# A nanobody against a helix and its neighboring strands

A glutamine stood out among the alanines of a helix on the target, a NIPSNAP domain-containing protein from Pseudomonadota. The binder was a nanobody (VHH) modelled against that helix.

Target sequence: MFISNWIFRSAPGTQAQVLEDSQDYKRLWEKHGANECHLFTIQGGDMGCMSFIAQFDSAEAFGKTNDSIAVDPEFQALVAKTASLGGQWVRHNLARAVF

Starting nanobody: EVQLVESGGGLVQPGRSLTLSCAASGFTVSTSIMGWYRQAPGKQRELVAAILRRGTYYADSVKGRFTISRDNAKNSIYLQMNSLRPEDTALYYCARLEMRPGFPPTAVWGQGTQVTVSS

Structure prediction before any mutation:
């Protein structure tokens, strides 16, 4: 199992739109090869942040999905829409399951 | 150094047209994802139009009235705005989007040019 985890802080007053955009991100990541995606509000540590997680069978599956989604015009438009909301990207983690 | 300079804003009557220009320096517009955004007072900034790696995008509120274009020789993008309405009144921004695998998208913004549509 391999996961990609985006941690970010939404700009004030934008949380509802971030939630809506995250539904579209989930659909697009799953369309291109993610097994499932989830959005979390972080309840400890990075307080006030959200985490979007995409799960894959392997690092190879992530790499293929990431390449495929990057050229999707719908994904590029969604990214352009999200950029208008502002906010701060905190971290992007890639992780492999040990067991 | 990446810079974006918008121009062409002004005060116009409803139904008229304007062309906004965005001159870019420090990068090549022909290989970049570029967008026009607008922000009205008290509103969130919204995407109006974008030139994607393949194709274009238009917000529903401007589709059929606005056209985004690129002039690679002048390293510039344009927004042709036809049939302007009072609702189009906003500060208009040009932006370059940077998308890299494994990185969050970032934007470089211009200073903006004011468009006011008033009867």
């Amino acid at each position: 199992m391999f996961i990609s985890n985006w941690i970010f802080r939404s700009a004030p007053g934008t949380q509802a739109q971030v939630l809506e955009d995250s539904q579209d991100y989930k659909r697009l990541w799953e369309k291109h090869g993610a097994n499932e995606c989830h959005l979390f509000t972080i309840q400890g540590g990075d307080m006030g942040c959200m985490s979007f997680i995409a799960q894959f069978d392997s690092a190879e599956a992530f790499g293929k999905t990431n390449d495929s989604i990057a050229v999707d015009p719908e994904f590029q438009a969604l990214v352009a829409k999200t950029a208008s909301l502002g906010g701060q990207w905190v971290r992007h983690n890639l992780a492999r399951a040990v067991f | 150094e990446v810079q974006l300079v918008e121009s062409g804003g002004g005060l116009v009557q409803p139904g008229r047209s304007l062309t906004l220009s965005c001159a870019a320096s420090g990068f090549t517009v022909s290989t970049s994802i570029m967008g026009w955004y607008r922000q009205a007072p008290g509103k969130q900034r919204e995407l109006v139009a974008a030139i994607l790696r393949r194709g274009t995008y238009y917000a529903d509120s401007v589709k059929g009235r606005f056209t985004i274009s690129r002039d690679n020789a002048k390293n510039s993008i344009y927004l042709q705005m036809n049939s302007l309405r009072p609702e189009d009144t906003a500060l208009y921004y040009c932006a370059r989007l940077e998308m890299r695998p494994g990185f969050p998208p970032t934007a470089v913004w211009g200073q903006g040019t004011q468009v006011t549509v008033s009867s």

All structures here were predicted by computer, and each effect was calculated at the modelled interface rather than measured. Numbering runs sequentially along each chain, not by an antibody scheme.

At the start, all three binder loops met that glutamine, Q76: CDR1 through I33, CDR2 through L52 and R53, and CDR3 through M99. The framework lay against target A80, K81 and S84, while two CDR3 prolines reached target W89. Each mutant was compared with the reference, the best design up to that point.

## CDR3 and CDR2 along the helix

M99A was predicted to stabilize the complex and became the reference. The methionine had rested against target F75, Q76 and V79, whereas alanine made no lasting contact, and binder P101 now met target F75. The loop may have settled differently, but the contacts alone did not explain the gain.

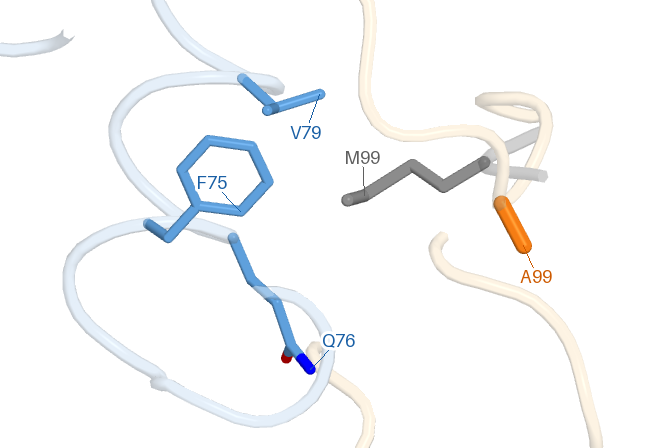
M99A beside target F75, Q76 and V79, with the old side chain in gray, the new one in orange and target residues in blue. Here and below, any dashes link polar atoms that lie close in one sampled model; a bond that most other predictions lack is treated as absent in the text.

L52Q+P104N was strongly disfavored by the calculation. Binder L52 had covered target Q76 and A77, and P104 had touched target F8, but the mutant could not be placed reliably. Two polar amides probably made poor substitutes for nonpolar packing, though their effects could not be separated.

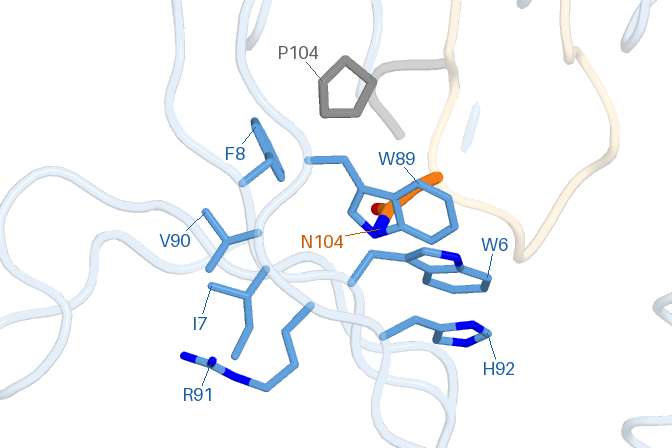
P104N laid onto the reference pose, near target W6, F8 and W89.

L97F was predicted to destabilize the complex severely. Leucine had fitted against target V79 and A80, and with phenylalanine no dependable binding mode emerged. Since both are hydrophobic, the likely problem was shape: a rigid ring needs more room against a helix.

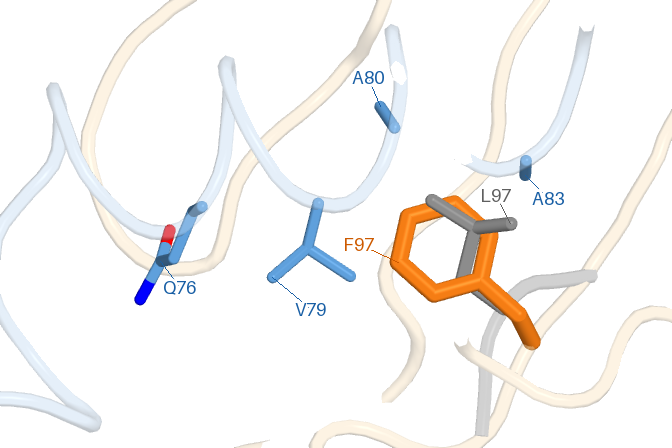
L97F facing target Q76, V79, A80 and A83.

The calculation favored R53S, which joined M99A in the reference. Serine kept the backbone hydrogen bond to target Q76 and replaced arginine's packing against it with another hydrogen bond. A short hydroxyl side chain plausibly suited the glutamine, whose amide can both donate and accept.

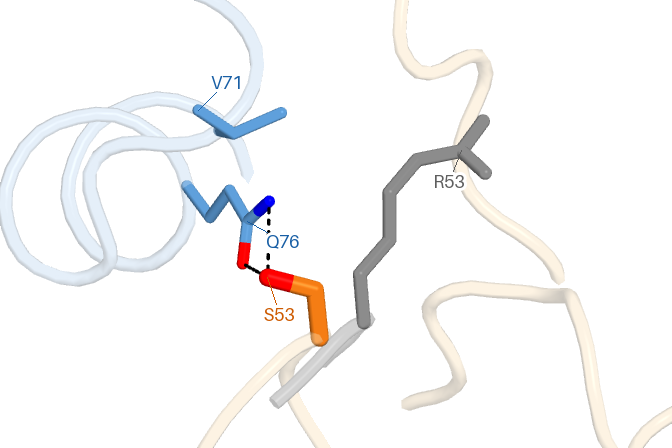
R53S next to target V71 and Q76.

## The CDR3 tip and the residues around target Q76

P104G was disfavored. Proline had lain against target F8, G87 and Q88; glycine instead formed a backbone hydrogen bond to target W89, and binder F103 reached target S22. These gains apparently did not repay the loss of a side chain and the added flexibility.

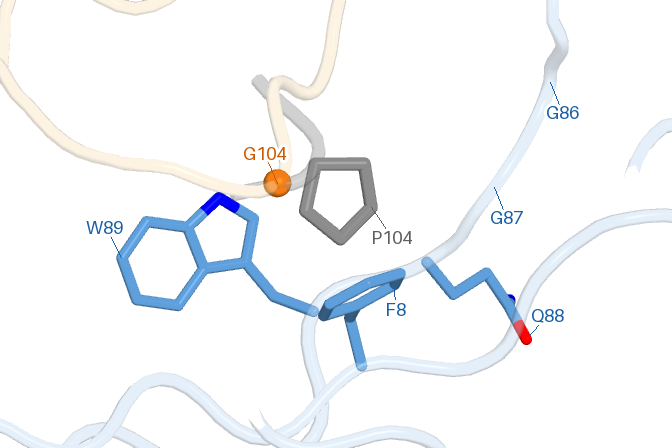
P104G with target F8, G87, Q88 and W89.

For S53R+Y57W, the prediction was a large destabilization. Arginine gave up serine's extra hydrogen bond to target Q76, while tryptophan touched target A77 as tyrosine had. Binder P101 gained target A70, but P104 lost target G87 and Q88. Undoing R53S probably contributed, and the share of Y57W remained unknown.

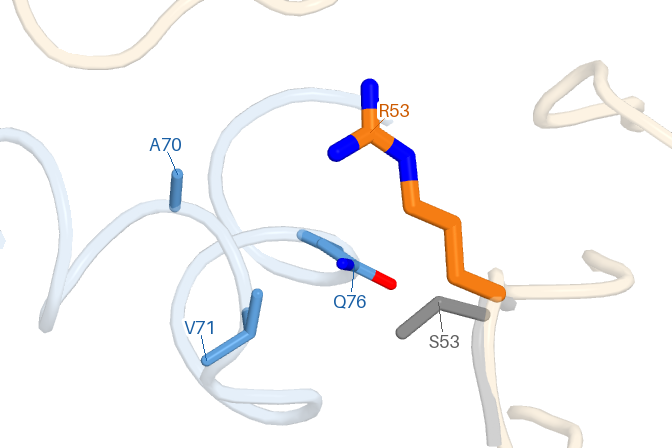
S53R near target A70, V71 and Q76.

I33E was predicted to destabilize the complex. Isoleucine had pressed against target Q76, which glutamate only grazed. CDR2 also rearranged: binder R54 picked up target V71 and P73 and a backbone hydrogen bond to Q76, while S53 lost its own backbone bond and L52 left target P73. A carboxylate, costly to take out of water, may have been ill suited to this packing role.

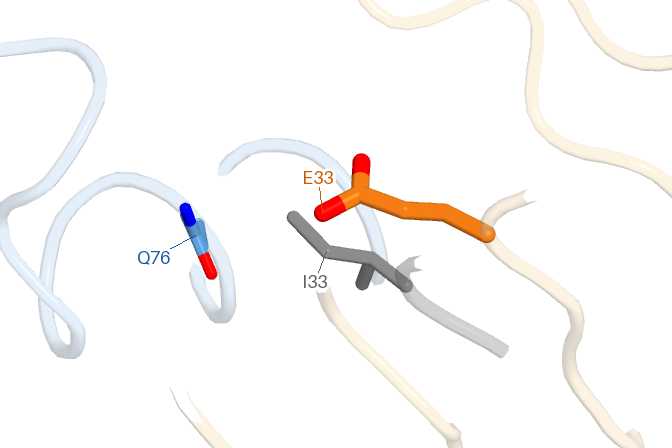
I33E beside target Q76.

## CDR3 between helix and strands, with CDR1 alongside

A99M+A107M was favored by the calculation and carried forward with R53S. Neither alanine had held a stable contact. The restored M99 now spanned target A70, F75, Q76 and V79, and M107 reached target A83. The nanobody shifted, bringing its Q44 to target S84 and L85 and its Y57 to target K81, while its P101 left target F75 and its F103 left target F8 and Y25.

Broader coverage of the helix was a plausible cause. Removing M99 had been favored earlier, so its value may have depended on context, and neither change was tested alone in this background.

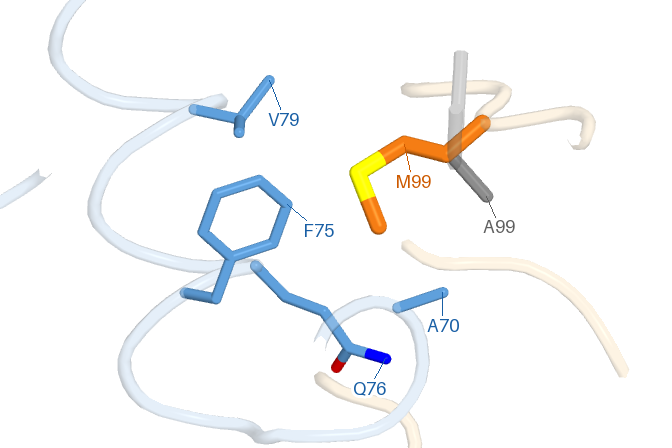
A99M among target A70, F75, Q76 and V79.

I33T+P104Y was disfavored against this new reference. Threonine scarcely reached target Q76, where isoleucine had packed, and tyrosine met target W89 in place of proline's contact with W6. Binder M99 also lost target A70, and P105 lost target W6. Either change could have loosened the fit.

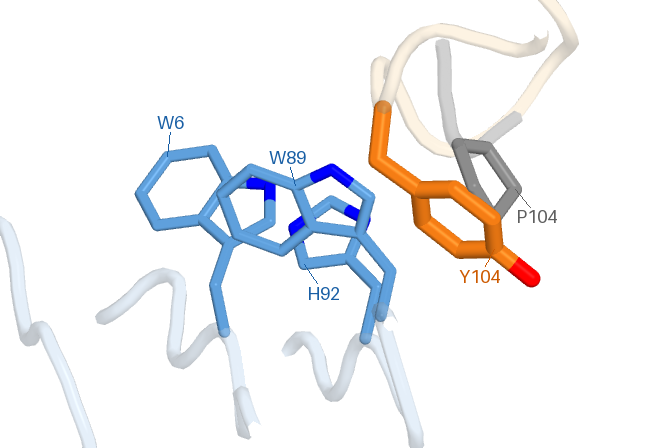
P104Y near target W6, W89 and H92.

The calculation also disfavored M99V+F103K. Of methionine's partners on the target, the shorter valine kept only V79, and lysine lost phenylalanine's faint touch on target W6. Binder P105 left that tryptophan too, although G102 gained a backbone hydrogen bond to target H92. Reduced nonpolar packing was a possible explanation.

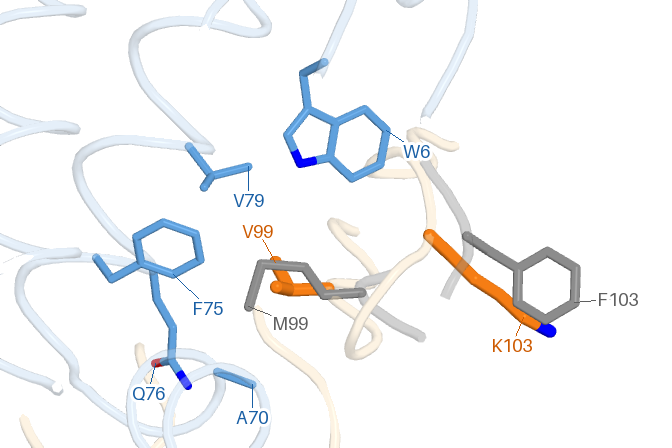
M99V+F103K with target W6, F75, Q76 and V79.

M99H+P104W was predicted to be destabilizing. Histidine retained only target F75, while tryptophan extended from target W6 to Y25 and W89. Meanwhile, binder Q44 lost its hydrogen bond to target S84, R45 its packing there, and P105 its contact with target W6. Gains at the loop tip seemed to be outweighed by losses elsewhere.

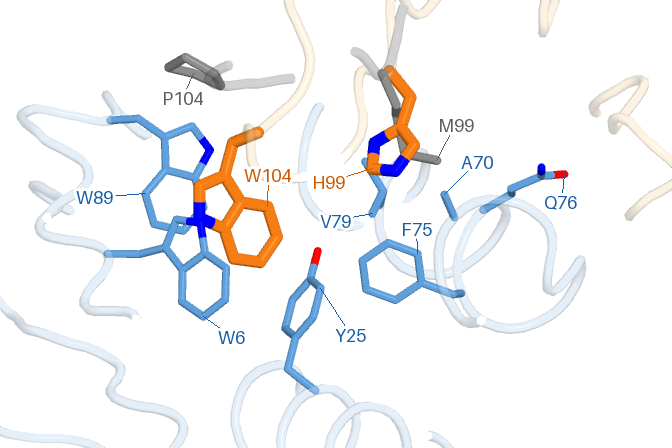
M99H+P104W with target W6, Y25, F75 and W89.

## The CDR3 tip and the helix face

F103L left predicted stability essentially unchanged and was not kept. Both side chains merely brushed target W6, suggesting that the aromatic ring contributed little in this pose.

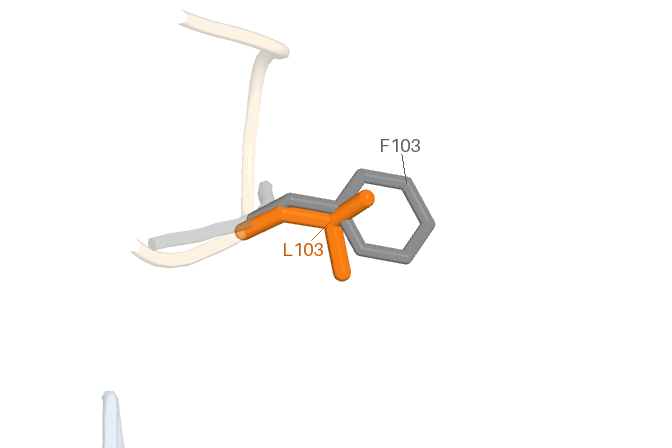
F103L, with no target residue near enough to be drawn.

L52N was heavily disfavored. Leucine had lain across target P73, Q76 and A77, whereas the asparagine mutant found no convincing placement. Together with the earlier mutant containing L52Q, this single change suggested that the patch needed a hydrophobic partner.

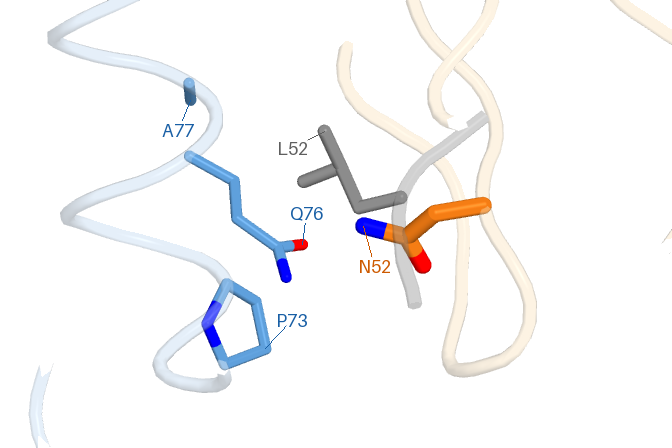
L52N laid onto the reference pose, beside target P73, Q76 and A77.

P104M was about neutral in the calculation, so proline stayed. Methionine kept target W6 and added W89, R91 and H92, while binder M99 lost target A70. The proline ring thus appeared replaceable, but wider contact brought no computed advantage.

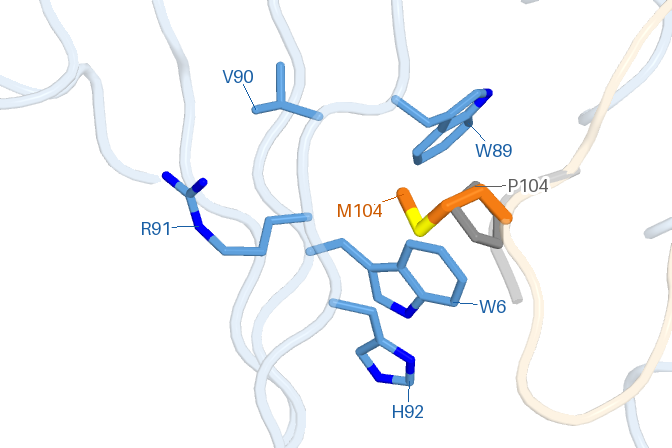
P104M against target W6, W89, R91 and H92.

M99L+P105W made little difference to the prediction, and the reference stood. Leucine held target A70, F75 and V79 but not Q76. Tryptophan kept target V79 and W89 and exchanged W6 for F8, T82 and A83, while binder G102 gained a backbone hydrogen bond to target H92. Both changes may have been tolerated, or their effects may have cancelled.

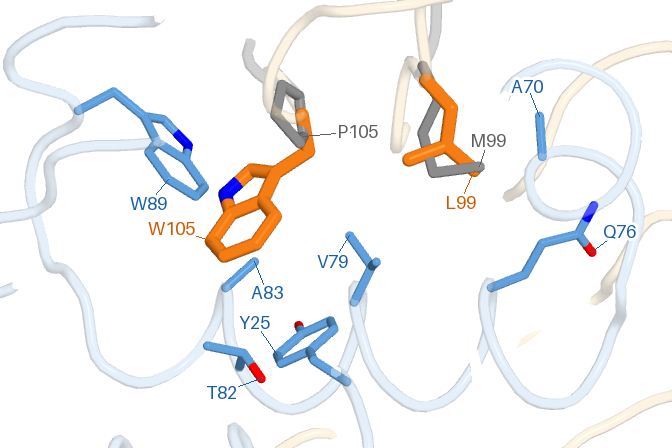
M99L+P105W with target A70, V79, T82, A83 and W89.

S53Q was neither favored nor disfavored, and serine was retained. Glutamine preserved the hydrogen bonding to target Q76 and added packing there, but gave up serine's bond to the backbone of target V71. Binder M99 and P105 lost target A70 and W6, respectively. The extra bond to Q76, which arginine had lacked, seemed to matter more than small size.

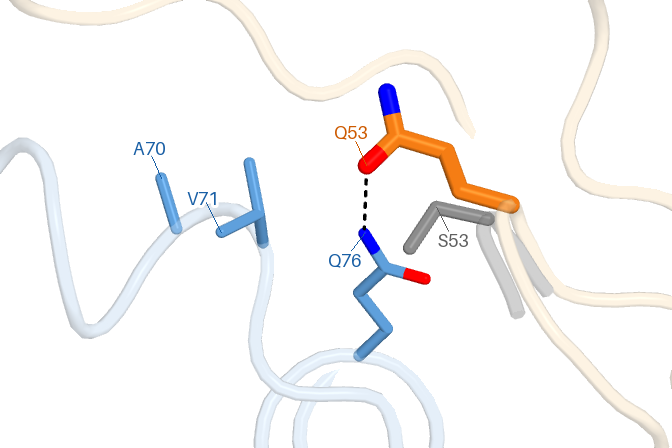
S53Q near target A70, V71 and Q76.

L97D+F103H was predicted to destabilize the complex greatly. Binder L97 had sat on target V79 and A80, with F103 just reaching target W6, and the mutant yielded no trustworthy arrangement. A charge against that nonpolar patch was a plausible cause, although the two changes were not separated.

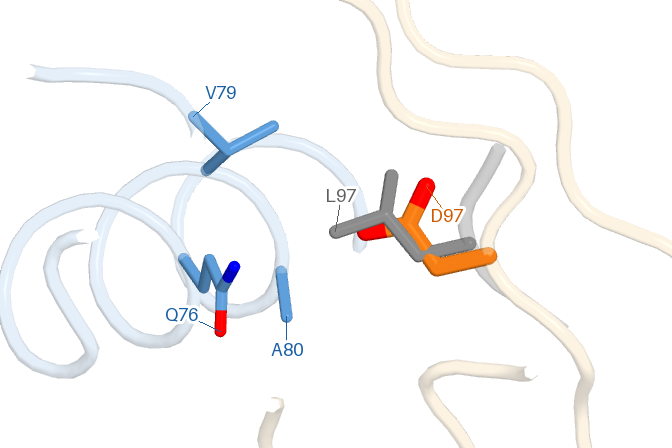
L97D facing target Q76, V79 and A80.

## The whole interface

The best design overall was R53S+A107M, with position 99 back at its original methionine. The calculation strongly favored it over the start, and its interface was predicted with moderate confidence.

Final nanobody: EVQLVESGGGLVQPGRSLTLSCAASGFTVSTSIMGWYRQAPGKQRELVAAILSRGTYYADSVKGRFTISRDNAKNSIYLQMNSLRPEDTALYYCARLEMRPGFPPTMVWGQGTQVTVSS

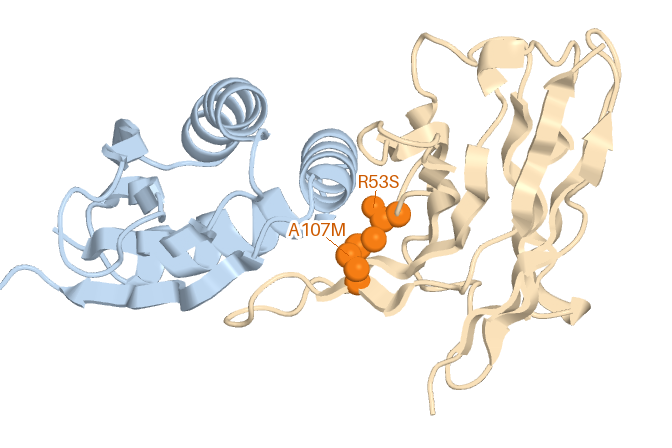
The final complex, with the target in pale blue, the binder in pale orange and the side chains from R53S+A107M as orange spheres.

The predictions favored a binder that covered the helix with nonpolar side chains and offered hydrogen bonds to target Q76. That meant leucines at binder positions 52 and 97, isoleucine at 33, and serine or glutamine at 53, supported by Y57 and framework Y37, Q44, R45 and L47. Methionines at 99 and 107 were favored as a pair, although alanine at 99 had been preferred in the starting background.

The CDR3 tip was more permissive, accepting leucine at 103 or methionine at 104 without predicted gain. The calculations argued against a charge at 33, a polar side chain at 52, an aromatic ring at 97 and glycine at 104, and, less directly, against a charge at 97.